# Editing a minibinder against 4-oxalocrotonate tautomerase

Our target was 4-oxalocrotonate tautomerase from Leeuwenhoekiella.

Target sequence: MPHIVLKSFPLSEEERVAVTTALSQALQQSLGKSEASISIAIEEVSKEDWNETVYQPEILPNLEKLTKKPGYSY

Starting binder: SNYKYMIVVPVYIIRKGGEPENAGAVVKFASSPEELERAIDEAIEEAYDMAAEYMEKNGIDESELESIELRVFIASND

Here is the predicted structure of the unmutated complex.
Amino acid sequence: MPHIVLKSFPLSEEERVAVTTALSQALQQSLGKSEASISIAIEEVSKEDWNETVYQPEILPNLEKLTKKPGYSY
Amino acid sequence: SNYKYMIVVPVYIIRKGGEPENAGAVVKFASSPEELERAIDEAIEEAYDMAAEYMEKNGIDESELESIELRVFIASND
């Protein structure tokens, strides 16, 4: 059912705790009661690999969609 | 400005036998690990609301649904 894939630069221990706590809390509160219906995968991506594997294919296209709202035209 | 983290959460609806459909994306910013935790929590909540609105708008029934996939990307400045 719900599936979350997280990719980030390498995280400090404090940052990793923050991330995992938020993901677990949000899934528990928003998606239901069963652990079987929730899956979370966390992947740390090196700074060297980020541009080609994350930023260009996943982030940039979505940021561009956010700046082109309904009614915006050229 | 002085944000340390940018969180981008694209939201996808996957119908049985179909290709992923982008329902939108949520963007948040945070300046500390404590703010990061809240930002992610809020982003995921908003992302699922966005998925629900997309399904309602497009008449997508739960029986057609394969999955809802959230892709959480976190970039940080040193």

Everything said here about binding, structures and outcomes alike, comes from computed predictions rather than measurements.

## Design 1: Ile40 to Glu

Changing Ile40 to Glu, in the binder's first helix, was predicted to be deleterious relative to the starting design, our baseline. Neither could be placed reliably on the target, so we can only suspect that a charge was unwelcome at this hydrophobic position.

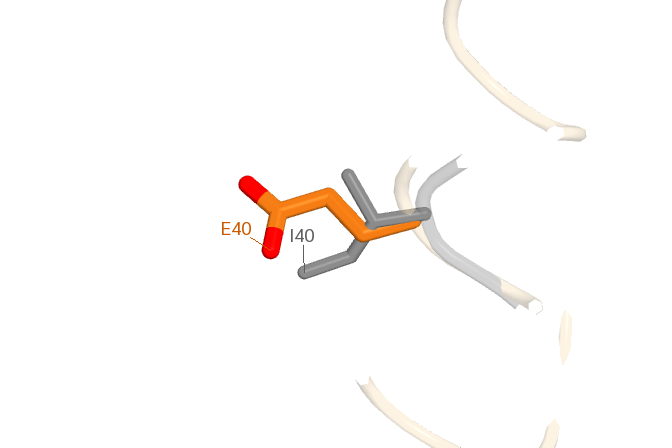
Ile40 to Glu, with the old binder laid onto the new pose and the old side chain gray, the new orange; target residues, blue in these close-ups, are too distant to appear. Dashes in these pictures mark polar contacts in a single prediction; some don't hold up in repeat predictions, and the text doesn't count them.

## Design 2: Ile68 to Leu

Ile68 to Leu, in the binder's third strand, was predicted to be neutral. The swap preserved size and hydrophobicity, and the binding mode stayed uncertain.

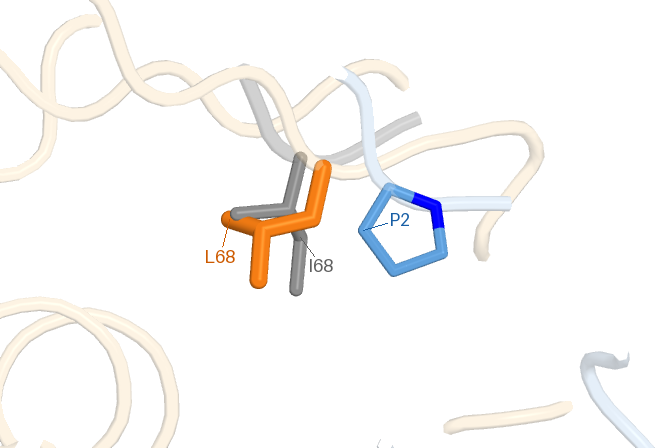
Ile68 to Leu, with target Pro2.

## Design 3: Glu69 to Ala, Ile74 to Val

Together, Glu69 to Ala and Ile74 to Val were predicted to be harmful. Both shortened side chains on the third strand, but we had no trustworthy contacts to explain the result.

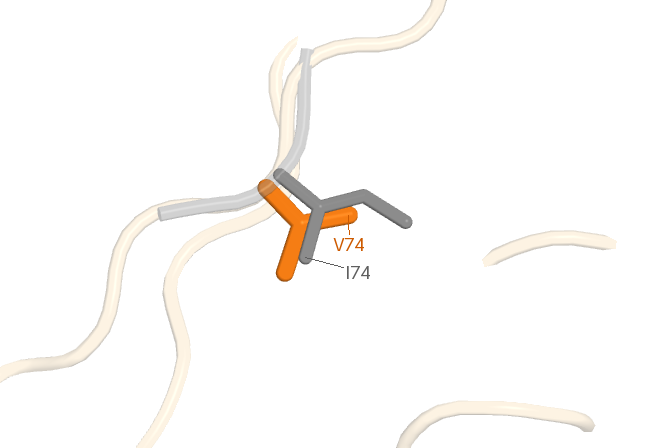
Ile74 to Val, with the old binder laid onto the new pose and no target residue within range.

## Design 4: Leu36 to His, Tyr48 to Phe, Ile68 to Asn

Leu36 to His and Tyr48 to Phe in the helix, with Ile68 to Asn in the third strand, were predicted to be deleterious. Two hydrophobic side chains became polar and a hydroxyl disappeared. With the placement still unresolved, no single edit could be blamed.

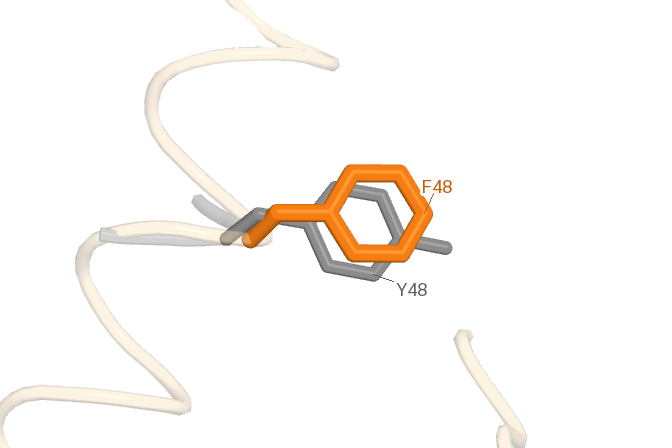
Tyr48 to Phe, with the old binder laid onto the new pose and no target residue nearby.

## Design 5: Pro33 to Asn, Glu37 to Val, Val72 to Trp

Combining Pro33 to Asn and Glu37 to Val in the helix with Val72 to Trp in the third strand was predicted to be harmful. Tryptophan may have been too bulky, though no dependable complex emerged to show it.

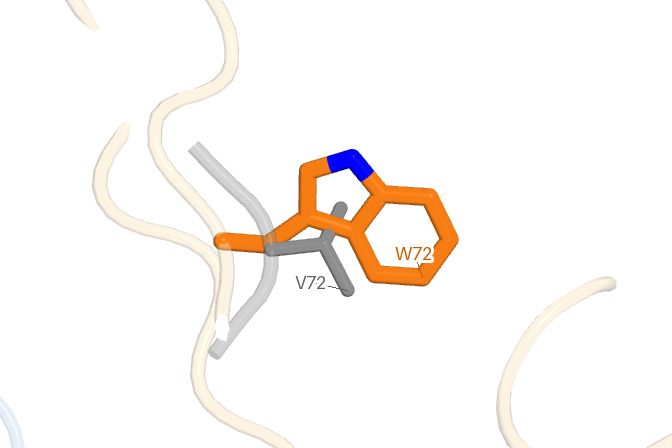
Val72 to Trp, with the old binder laid onto the new pose and no target residue close enough to draw.

## Design 6: Glu37 to Leu, Ile40 to Leu

The helix edits Glu37 to Leu and Ile40 to Leu were predicted to be harmless, without settling the binding mode. Unlike glutamate, leucine kept position 40 hydrophobic, which may be why it was tolerated.

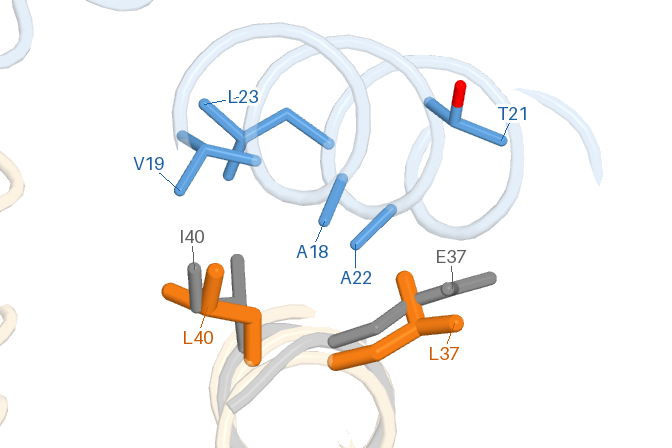
Glu37 to Leu and Ile40 to Leu, with target Ala18, Val19, Thr21, Ala22 and Leu23.

## Design 7: Arg71 to Lys

On the third strand, Arg71 to Lys was predicted to be neutral. The positive charge remained, and so did the doubt about where the binder sat.

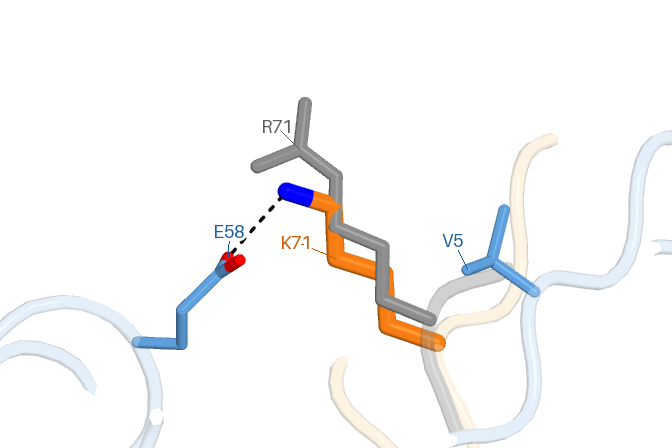
Arg71 to Lys, with target Val5 and Glu58.

## Design 8: Pro10 to Gln

Pro10 to Gln, in the first strand, was predicted to be harmless. Restoring a backbone hydrogen-bond donor brought no clear placement, and the starting design remained our baseline.

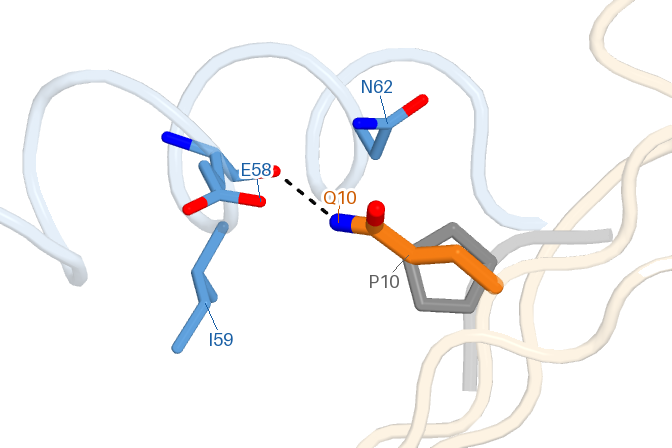
Pro10 to Gln, with target Glu58, Ile59 and Asn62.

## Design 9: Ala75 to Pro

Ala75 to Pro, in the loop after the third strand, was predicted to be beneficial. Now the binder had a well-defined position, with Pro75 resting against target Trp50. Proline restricts the backbone and sits well against aromatic rings, and either property could have helped. This became the baseline.

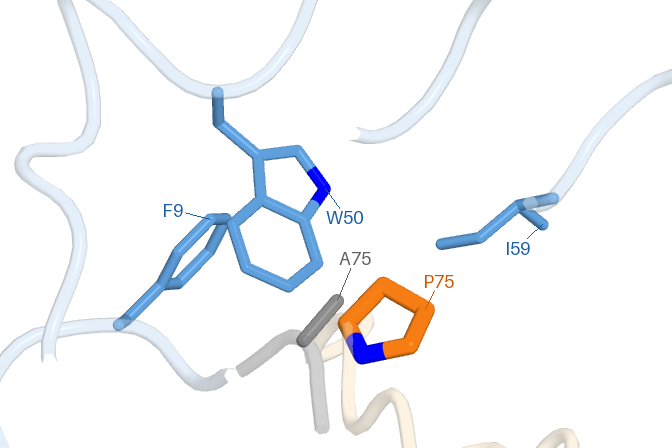
Ala75 to Pro, with target Phe9, Trp50 and Ile59.

## Design 10: Glu37 to Ala, Glu66 to Ile

Glu37 to Ala with Glu66 to Ile was predicted to be deleterious. In the baseline, the helix's Glu37 lay against target Ala18 and Thr21, while the third strand's Glu66 grazed target Met1. Afterwards the placement was uncertain again. Alanine may have been too short to cover the target helix, but the edits were not separated.

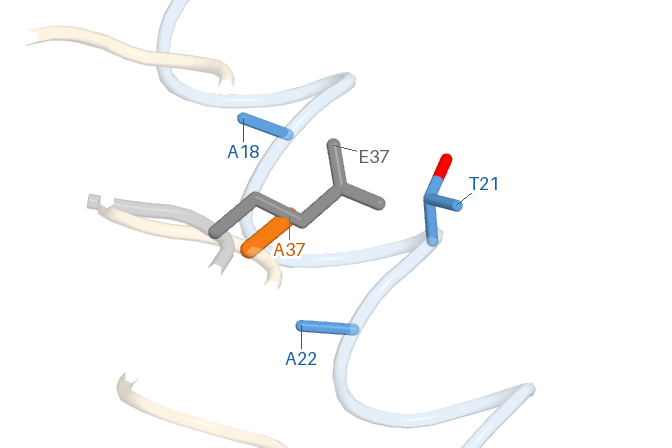
Glu37 to Ala, with target Ala18, Thr21 and Ala22.

## Design 11: Leu36 to Ala

In the helix, Leu36 to Ala was predicted to be strongly deleterious. Leucine had only brushed target Ala18 and Val19, yet the defined binding mode vanished without it. Such light contact hardly explains the loss; perhaps Leu36 also supported the binder's own fold.

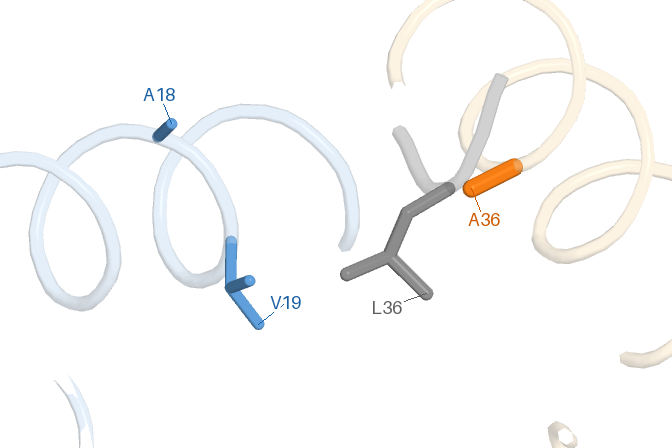
Leu36 to Ala, with target Ala18 and Val19.

## Design 12: Glu66 to Leu

Glu66 to Leu was predicted to be neutral. Both side chains merely skimmed target Met1, suggesting little to gain from hydrophobicity here. Elsewhere, binder Glu34 came near the like-charged target Glu14. We kept design 9.

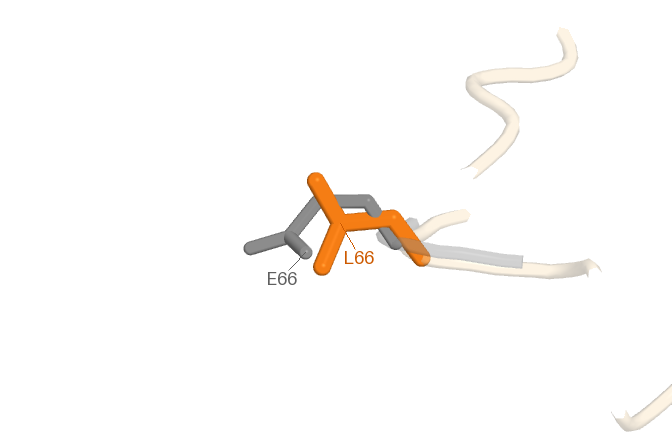
Glu66 to Leu, with no target residue near enough to show.

## Design 13: Glu45 to Ile, Glu69 to Asp, Val72 to Ile

Glu45 to Ile, Glu69 to Asp and Val72 to Ile were jointly predicted to be helpful. On the helix, a glancing contact with target Gln29 gave way to packing against Ser30. On the third strand, Asp69 still met target His3. Ile72 kept valine's backbone hydrogen bonds to target Val5 and Lys7 and its contact with Leu6, while also reaching Ile4.

Elsewhere, binder Arg71 settled against target Val5 but approached the positive Lys7, and binder Asn22 lost a hydrogen bond to target Lys65. Fuller hydrophobic packing plausibly outweighed these costs, though no edit can take sole credit. All three entered the baseline.

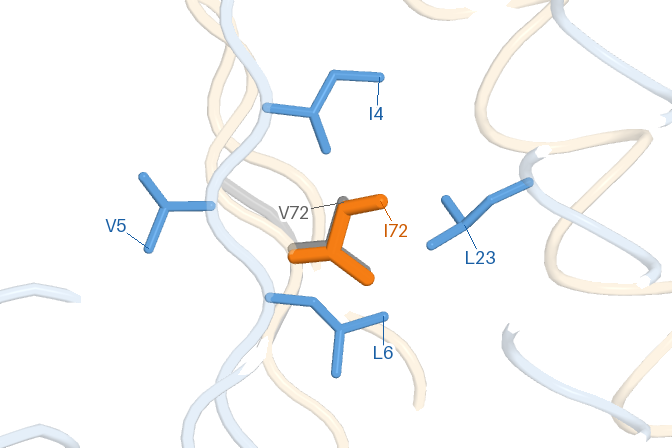
Val72 to Ile, with target Ile4, Val5, Leu6 and Leu23.

## Design 14: Pro33 to Val

Pro33 to Val, early in the helix, was predicted to be beneficial. Proline had touched target Glu14; valine reached Glu15 as well, presumably using the glutamates' nonpolar stems. Binder Ile44 also met target Leu27. We carried the edit forward.

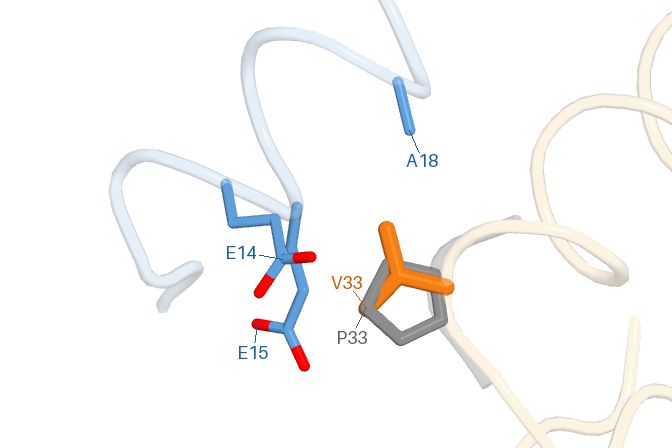
Pro33 to Val, with target Glu14, Glu15 and Ala18.

## Design 15: Glu37 to Gln, Asp41 to Gln, Ile74 to Val

The combination of Glu37 to Gln, Asp41 to Gln and Ile74 to Val was predicted to be helpful. Gln37 covered target Ala18, Thr21 and Ala22, as glutamate had by then. Asp41 had contacted only target Ala26, whereas the longer Gln41 added Ala22, Gln25 and a hydrogen bond to Gln29. Val74 retained isoleucine's contact with target Leu6 and backbone bond to Lys7, while binder Ile44 left target Leu27.

Uncharged side chains may suit this alanine-rich surface, although the edits were not isolated. Notice that Val74 had also appeared in the unfavorable design 3, in different company. This was our next baseline.

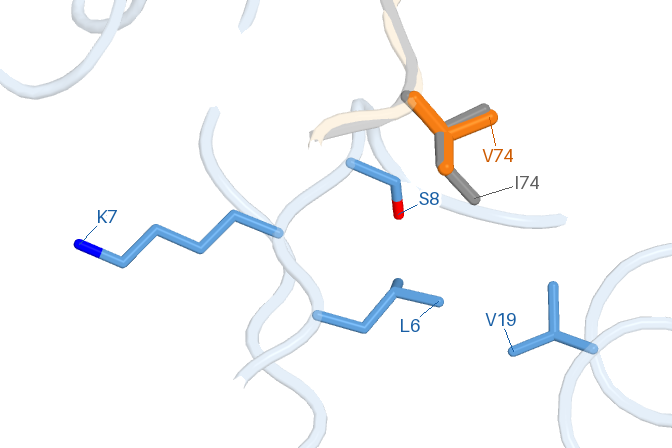
Ile74 to Val, with target Leu6, Lys7, Ser8 and Val19.

## Design 16: Asn22 to Leu

Asn22 to Leu, in the second strand, was predicted to be neutral. In this baseline, asparagine hydrogen-bonded to target Asn62 and, once again, Lys65. Leucine simply leaned on both, apparently an even trade. Asn22 stayed.

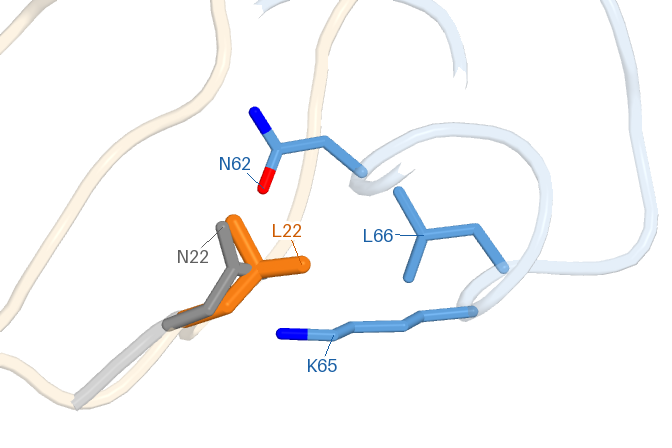
Asn22 to Leu, with target Asn62, Lys65 and Leu66.

## Design 17: Pro10 to Ile, Tyr12 to Phe

In the first strand, Pro10 to Ile and Tyr12 to Phe were predicted to be beneficial. Isoleucine kept proline's contact with target Asn62, and phenylalanine replaced tyrosine's hydrogen bond to that residue with packing. Binder Asn22 exchanged a hydrogen bond to target Lys65 for one to the Asn62 backbone, and reached Leu66. Binder Tyr48 met target Lys33, while binder Arg71 lost its salt bridge to target Glu58.

Isoleucine suits a strand better than proline does, which may have contributed, but the result belonged to the pair. Both joined the baseline.

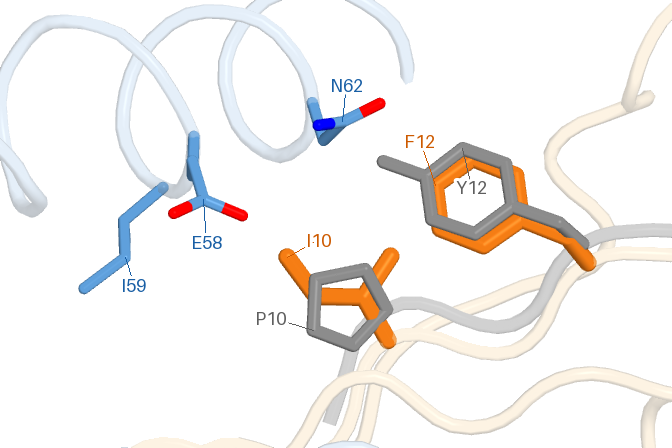
Pro10 to Ile and Tyr12 to Phe, with target Glu58, Ile59 and Asn62.

## Design 18: Ile10 to Met, Phe73 to Glu, Pro75 to Arg

Ile10 to Met, Phe73 to Glu and Pro75 to Arg were predicted to be severely harmful. Ile10 had touched target Asn62, the third strand's Phe73 had nestled among target Lys7, Trp50, Val54, Glu58 and Ile59, and Pro75 had met target Phe9 and Trp50. No reliable placement survived. Putting charges into this largely hydrophobic patch seems the likeliest cause, though methionine's share is unknown.

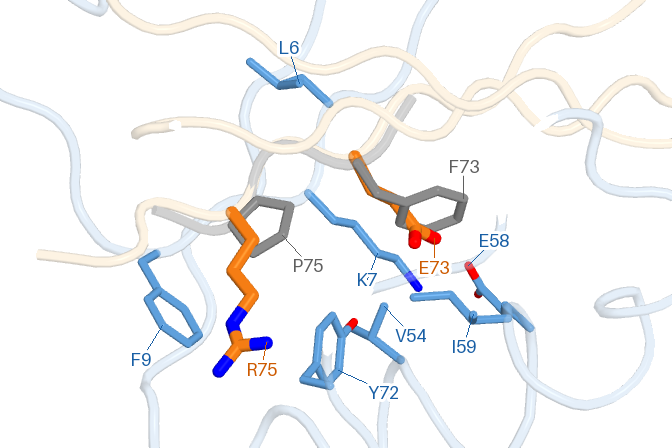
Phe73 to Glu and Pro75 to Arg, with target Leu6, Lys7, Phe9, Val54, Glu58, Ile59 and Tyr72.

## What this target wants

Design 17 was the best overall, predicted to be far better than the start and to have a well-defined interface.

Final binder: SNYKYMIVVIVFIIRKGGEPENAGAVVKFASSVEELQRAIQEAIIEAYDMAAEYMEKNGIDESELESIDLRIFVPSND

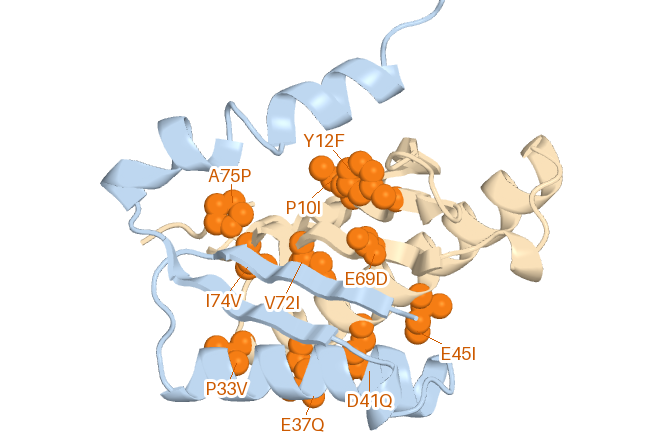
The whole final complex, with the target pale blue, the binder pale orange and side chains that differ from the start as orange spheres.

So what did the predictions favor? First, they favored a strand pairing, with the backbone of binder residues 68, 70, 72 and 74 bonded along target His3, Val5 and Lys7. Aliphatic Leu70, Ile72 and Val74 covered target Ile4 and Leu6, while binder Phe73 and Pro75 offered rings to the patch around target Trp50.

Second, they favored uncharged side chains along the target helix from Glu14 to Leu31. On the binder, that meant hydrophobic Val33, Ile40, Ile44 and Ile45, glutamines at 37 and 41, and aromatic Tyr48. Near target Asn62, binder Ile10 and Phe12 supplied nonpolar contact, and position 22 accepted asparagine or leucine.

Finally, the predictions argued against shrinking binder Leu36 to alanine or putting glutamate at position 40 and, on the evidence of a combined change, against charges at 73 and 75.